Scientist: The target is a UPF0175 family protein from Cyanobacteriota, possibly a single domain of it: MTMQLIIPDPVLEALRIPNQQVEQELLKELAIALYDREMLPFSKAAELAQMDKQEFSRIAAHRDISRRCTVTDVNGHPVYTCSE

The starting minibinder is: SEILLVTIKIGDKIIRVPLSLEDLRREVKRKGRDTVTLLPNITFNHNGEIVEMIVAVRLRLNEDGSFDIISVESSMIKGSDDKLPVTVTVEAV

Colleague: All the structures and binding changes here are computed predictions, not measurements.

Scientist: The binder's Pro40, in its third strand, only grazes target Cys69. Is Pro40 to Arg predicted to be neutral?

Colleague: No, it's highly detrimental, and the starting design remains the baseline. No reliable pose emerges, so I can only infer that a long, charged side chain suits the surface around Cys69 poorly.

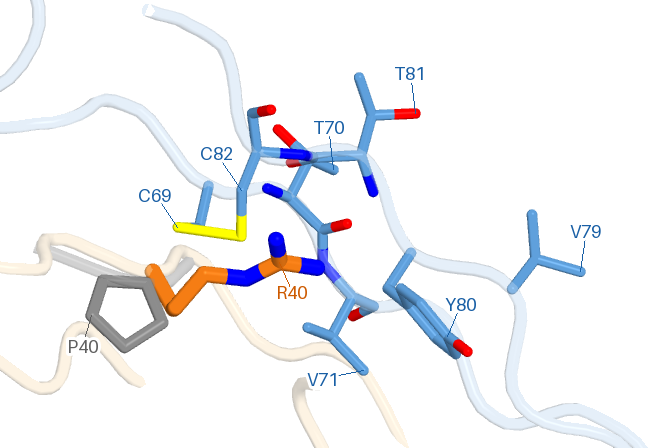
Pro40 to Arg, overlaid on the earlier pose near target Cys69 and Tyr80, with the old side chain gray, the new one orange and target residues blue. In every panel, a dashed line is a polar contact in that particular model; the text counts only contacts that most of the models share.

Scientist: Leu24, in the binder's first helix, rests against target Arg67. Does Leu24 to Ser enhance predicted affinity?

Colleague: No, it's diminished, so leucine stays. The variant's placement is uncertain. Small, polar serine may give up nonpolar packing against the arginine's stem, or support for the binder's own helix.

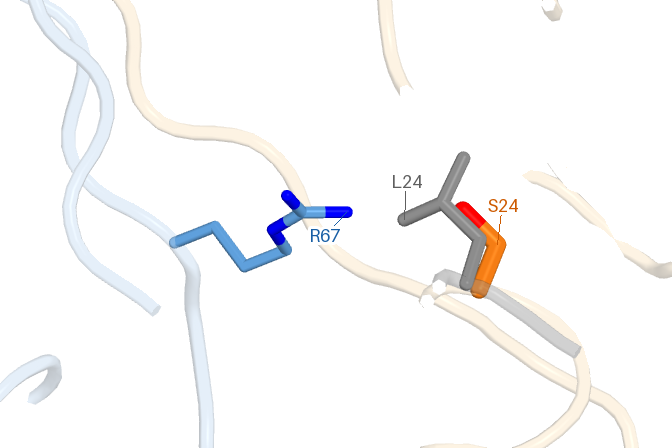
Leu24 to Ser, beside target Arg67.

Scientist: The binder's Thr43, in strand three, makes backbone hydrogen bonds with target Val71 and Asp73. Does Thr43 to Leu strengthen the modelled hold?

Colleague: No, it stays roughly where it was, and threonine is retained. Leucine makes the same bonds, which belong to the main chain and so needn't depend on the side chain.

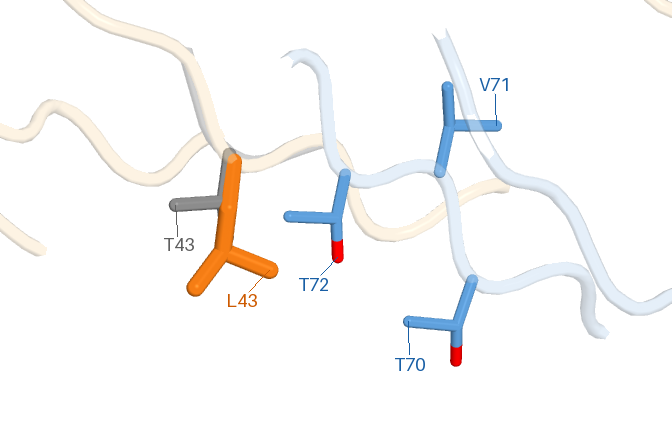
Thr43 to Leu, near target Thr70, Val71 and Thr72.

Scientist: Asp23, in the binder's first helix, sits near the like-charged target Glu84. Does Asp23 to Thr help or hurt?

Colleague: Neither, by prediction, so the baseline stands. Threonine just brushes target Arg67 and Glu84, and binder Val36 now meets Arg67. The repulsion it removes probably costs little.

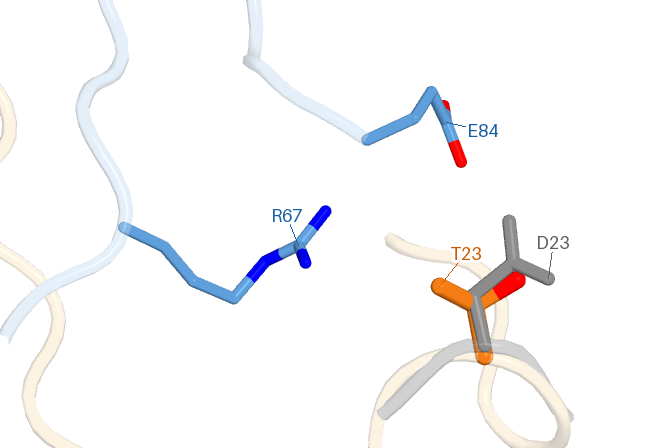
Asp23 to Thr, with target Arg67 and Glu84.

Scientist: Back to the binder's Pro40 and its faint contact with target Cys69. Can Pro40 to Phe out-bind the baseline?

Colleague: Yes, it's predicted to, and it becomes the baseline. The ring packs against Cys69. Binder Leu39 gains a backbone hydrogen bond to that cysteine and Val17 reaches target Tyr80, though Ala56 leaves target Phe42. Removing proline may ease strand pairing, but arginine removes it too, so the hydrophobic ring probably matters.

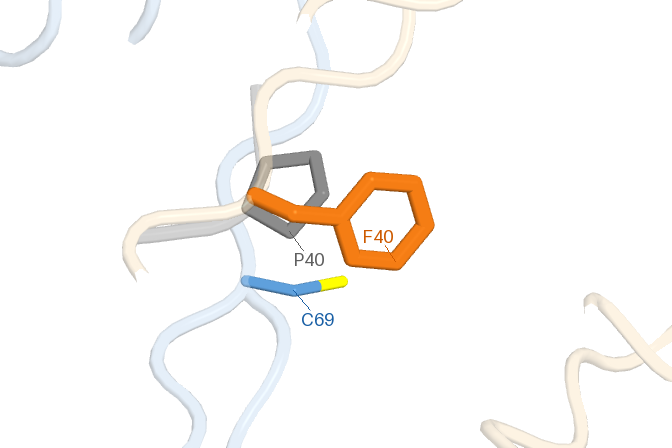
Pro40 to Phe, beside target Cys69.

Scientist: Next door, binder Asn41 pairs its backbone with target Cys69 and Val71 and touches Thr70. Is Asn41 to Asp deleterious?

Colleague: No, it's predicted to be advantageous, and it joins Phe40 in the baseline. Aspartate keeps those contacts and adds a salt bridge to target Arg68. With almost no change in shape, the negative charge is the likely reason.

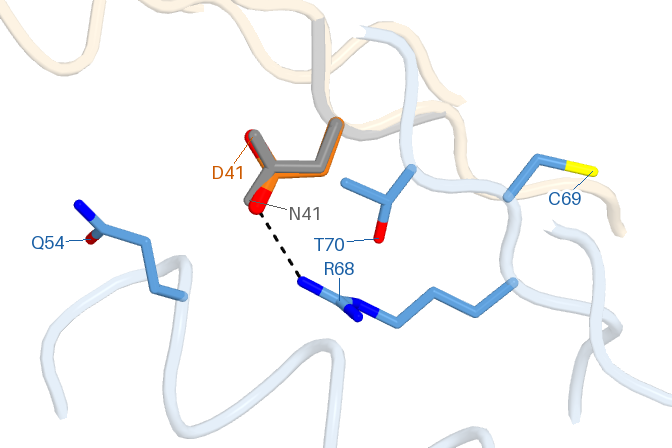
Asn41 to Asp, among target Gln54, Arg68, Cys69 and Thr70.

Scientist: Glu27, in the binder's first helix, forms a salt bridge with target Arg67 but lies near acidic Asp64. Is Glu27 to Arg neutral?

Colleague: No, it's beneficial in the prediction, and it's carried forward. Arginine bridges to Asp64, hydrogen-bonds to the backbone of target Glu84 and lies against Arg67 despite their like charges. Other contacts shift: binder Lys31 gains a salt bridge to target Asp36, while Leu24 loses Arg67. Complementing Asp64 seems to outweigh the old pairing.

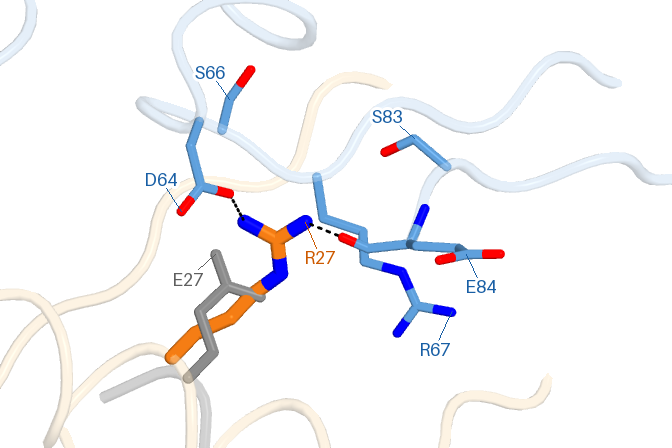
Glu27 to Arg, with target Asp64, Arg67 and Glu84.

Scientist: Lys83, in a binder loop, has no lasting contact with the target. Does Lys83 to Glu enhance affinity?

Colleague: No, predicted affinity is comparable, and lysine stays. Glutamate finds no partner either, so the charge reversal is probably too remote to matter.

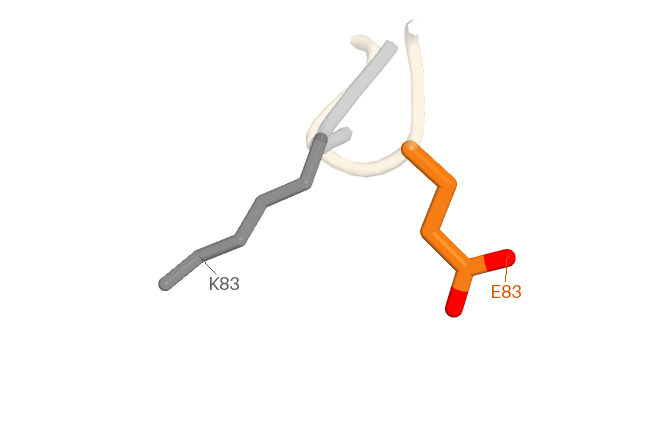
Lys83 to Glu, with no target residue close enough to draw.

Scientist: Binder Arg27 now engages target Asp64, Arg67 and Glu84. Does Arg27 to Lys strengthen binding?

Colleague: No, modelled binding is about unchanged, so we keep arginine. Lysine preserves the Asp64 salt bridge and touches target Ser66, without the Arg67 and Glu84 contacts. That points to positive charge near Asp64 as the useful feature.

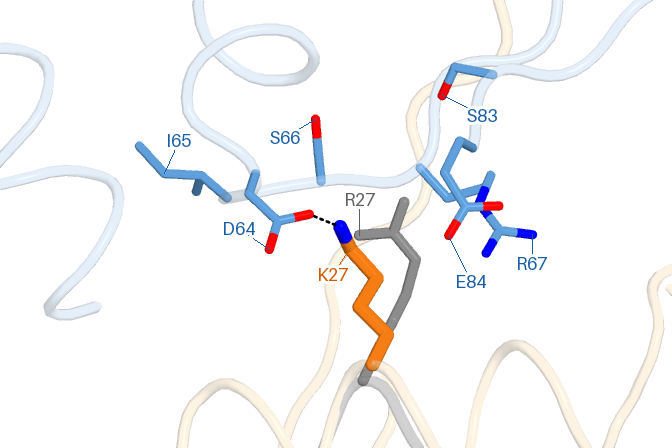
Arg27 to Lys, near target Asp64, Ser66, Arg67 and Glu84.

Scientist: Binder Leu39, in strand three, nestles among target Phe42, Ser57, Ser66 and Arg68, with backbone bonds to Arg67 and Cys69. Does Leu39 to Arg help or hurt?

Colleague: It hurts predicted binding badly, and leucine remains. There's no trustworthy pose to inspect. Arginine may be too long for this enclosed spot, and would bring positive charge close to the target's arginines.

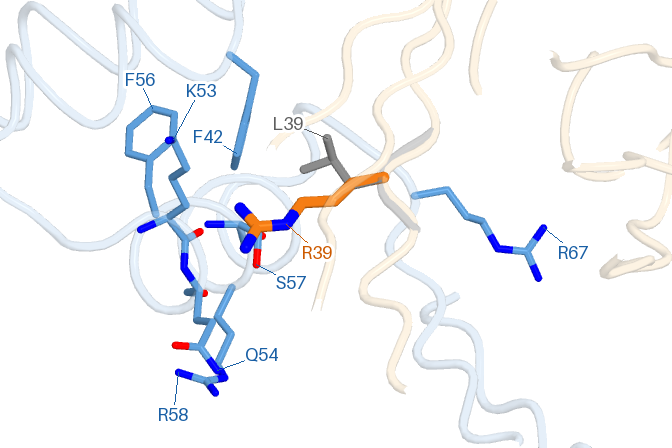
Leu39 to Arg, overlaid on the earlier pose near target Phe42, Ser57 and Arg67.

Scientist: Lys31, in the binder's first helix, forms a salt bridge with target Asp36 and bonds to the backbone of Asp64. Can Lys31 to Arg out-bind the baseline?

Colleague: No, the prediction is a tie, so lysine stays. Arginine keeps the salt bridge, which may be what counts. The Asp64 bond disappears, as do binder Arg58's contacts with target Tyr35, at no evident net cost.

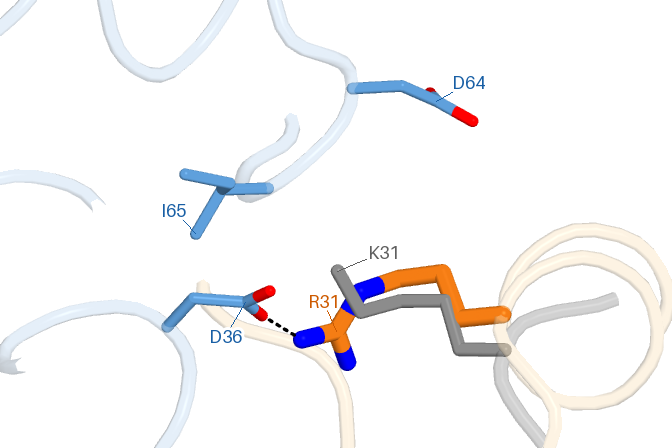
Lys31 to Arg, with target Asp36, Asp64 and Ile65.

Scientist: Glu73, in the binder's fifth strand, lies against target Pro41 and Phe42, hydrogen-bonding to the backbone of Phe42 and Ser43 and to the serine's side chain. Is Glu73 to Asp deleterious?

Colleague: Yes, it's predicted to be, and glutamate is retained. Aspartate keeps the hydrogen bonds but no longer packs against Phe42. The same charge on a shorter side chain apparently fits less snugly.

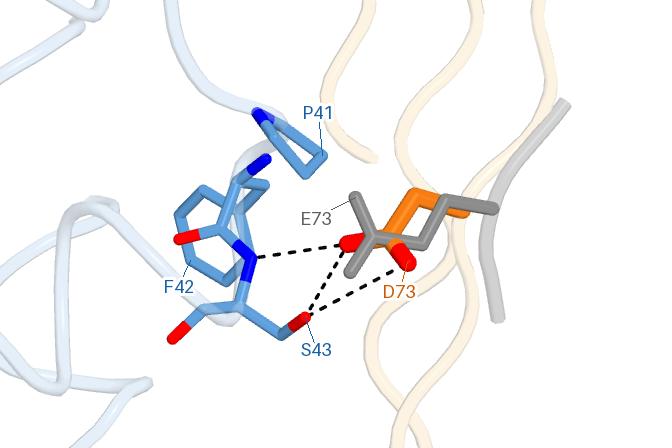
Glu73 to Asp, beside target Pro41, Phe42 and Ser43.

Scientist: On the same binder strand, Ser75 touches target Lys53. Is Ser75 to Asp neutral?

Colleague: No, the model finds it detrimental, so serine stays. Aspartate does form a salt bridge with Lys53, but binder Lys31 loses its bridge to target Asp36, and binder Glu52 and Ala56 lose packing on target Gln54 and Phe42, respectively. Perhaps accommodating the new charge disturbs the wider fit.

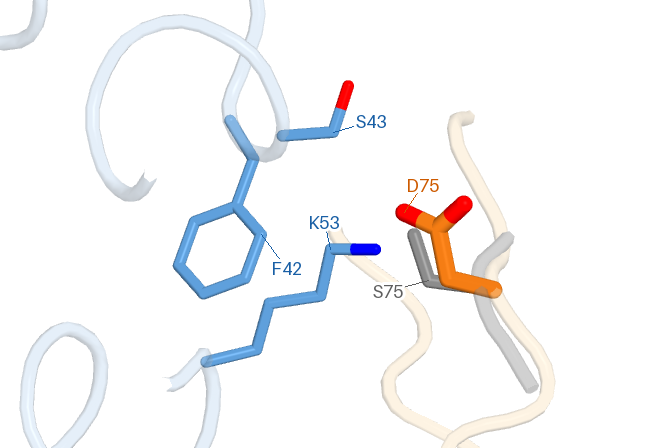
Ser75 to Asp, near target Phe42, Ser43 and Lys53.

Scientist: Binder Asp41 has its salt bridge to target Arg68, along with strand pairing and contact with Thr70. Does Asp41 to Lys enhance predicted affinity?

Colleague: No, it's sharply diminished, and aspartate remains. The backbone bonds survive and lysine hydrogen-bonds to target Gln54, but it sits near the target's Arg58 and Arg68. Binder Ile54 also loses target Lys53 and Gln54. Acidic beats neutral, and basic does worst, which suggests charge governs this position.

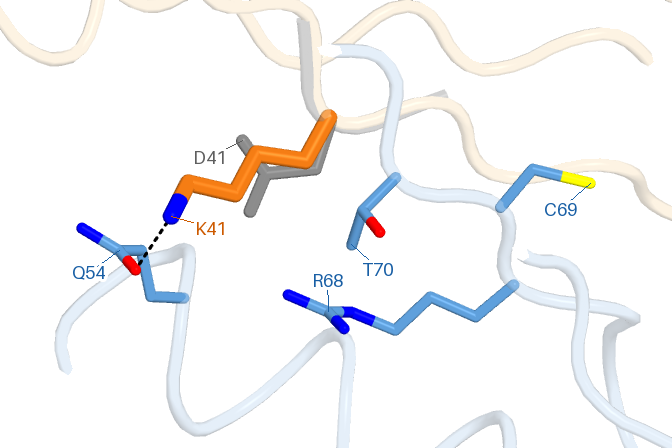
Asp41 to Lys, among target Gln54, Arg68, Cys69 and Thr70.

Scientist: Leu38, in the binder's third strand, only skims target Arg67. Does Leu38 to Met strengthen the hold?

Colleague: No, the computed hold is much the same, so the baseline stands. Methionine packs against Arg67 and binder Asn45 gains a backbone bond to target Asp73, but contacts with target Arg68 and Tyr35 are lost elsewhere. These may cancel out.

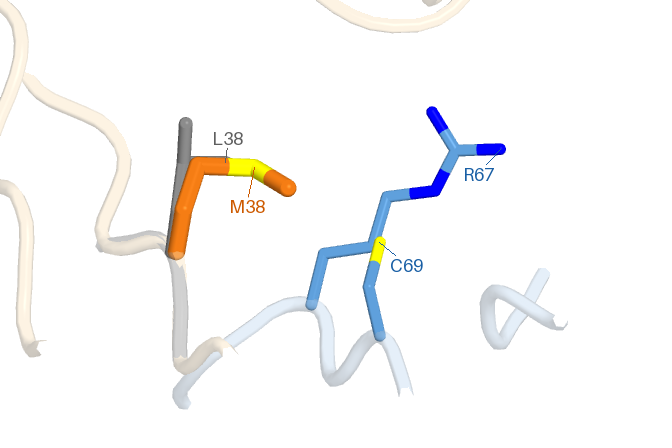
Leu38 to Met, near target Arg67 and Cys69.

Scientist: Back to binder Leu39, among target Phe42, Ser57, Ser66 and Arg68. Does Leu39 to His help or hurt?

Colleague: It helps, by prediction, and gives a new baseline. Histidine keeps leucine's contacts, also packs against target Tyr35, and hydrogen-bonds to Tyr35 and Ser57. Binder Asn45 pairs with target Asp73 as well. A compact, mostly uncharged ring can plausibly fill this pocket and satisfy its hydroxyls, whereas leucine only fills it and arginine may not fit.

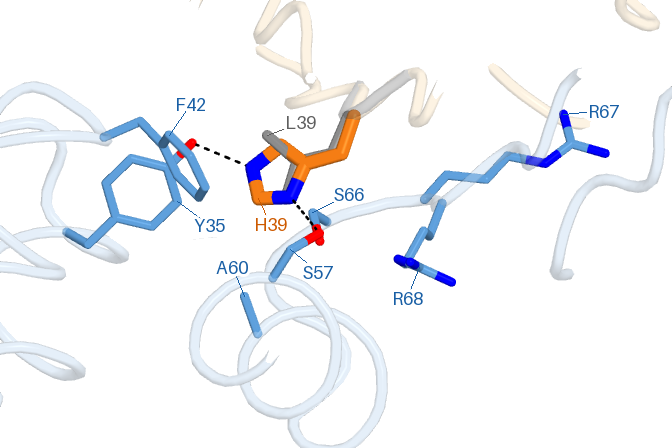
Leu39 to His, surrounded by target Tyr35, Phe42, Ser57, Ser66 and Arg68.

Scientist: Glu52, in the binder's fourth strand, hydrogen-bonds to target Gln54. Can Glu52 to Ser out-bind the baseline?

Colleague: No, they tie in the model, and glutamate stays. Serine scarcely reaches Gln54, while binder His39 gains a hydrogen bond to target Ser66. The lost bond is either minor or offset.

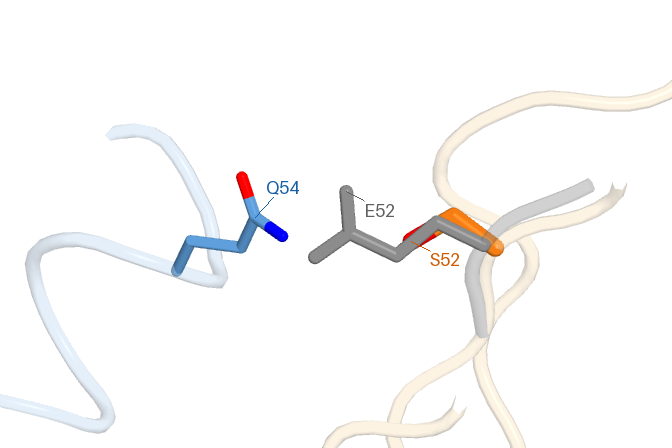
Glu52 to Ser, beside target Gln54.

Scientist: Binder Phe44, in strand three, rests on target Asp73. Is Phe44 to Tyr deleterious?

Colleague: No, it's predicted to be neutral, and phenylalanine is kept. Tyrosine packs on the same residue, and its hydroxyl finds no hydrogen bond to the target, so the rings seem interchangeable.

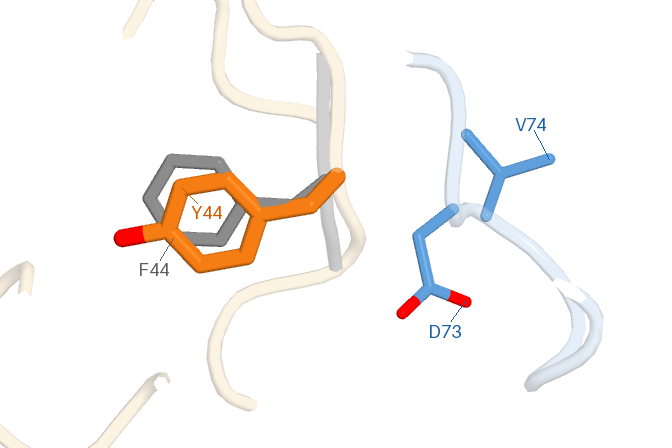
Phe44 to Tyr, near target Asp73 and Val74.

Scientist: Val17, in the binder's second strand, touches target Tyr80. Is Val17 to Ile neutral?

Colleague: Yes, neutral by prediction, so valine stays. Isoleucine reaches target Val71 as well as Tyr80, but the extra carbon evidently adds little.

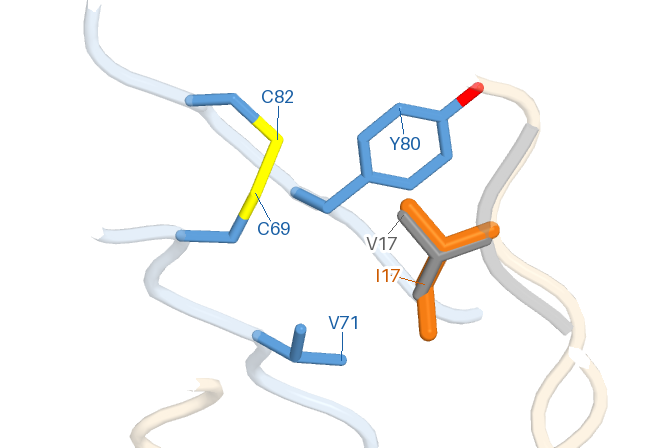
Val17 to Ile, among target Cys69, Val71, Tyr80 and Cys82.

Scientist: Which design comes out best overall?

Colleague: The one combining Pro40 to Phe, Asn41 to Asp, Glu27 to Arg and Leu39 to His. It's predicted to bind far better than the start, with a confidently modelled interface.

Its sequence is: SEILLVTIKIGDKIIRVPLSLEDLRRRVKRKGRDTVTLHFDITFNHNGEIVEMIVAVRLRLNEDGSFDIISVESSMIKGSDDKLPVTVTVEAV

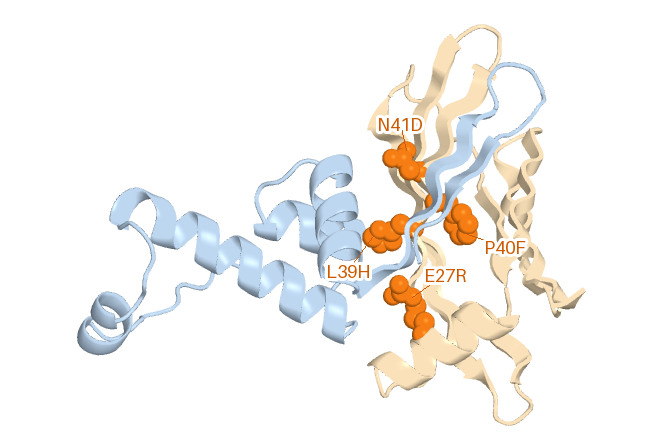
The final complex, with the target pale blue, the binder pale orange and side chains that differ from the start as orange spheres.

Scientist: So what does this target want from a binder?

Colleague: The predictions favor a binder strand that pairs with the target's backbone from Arg67 to Asp73. Along it, they favor histidine at 39 to pack against target Phe42 and hydrogen-bond to Tyr35 and Ser57, a hydrophobic ring at 40 over Cys69, and an acid at 41 facing Arg68.

Around that strand, they favor arginine or lysine at binder position 27 for target Asp64, and accept either at 31 for Asp36. They prefer leucine to serine at 24, glutamate's full reach at 73 toward target Phe42 and Ser43, and serine to aspartate at 75.

Above all, they argue against long, positive side chains at binder positions 39 to 41. The substitutions at 17, 23, 38, 43, 44, 52 and 83 make little difference, and an added contact, even a salt bridge, doesn't guarantee better predicted binding.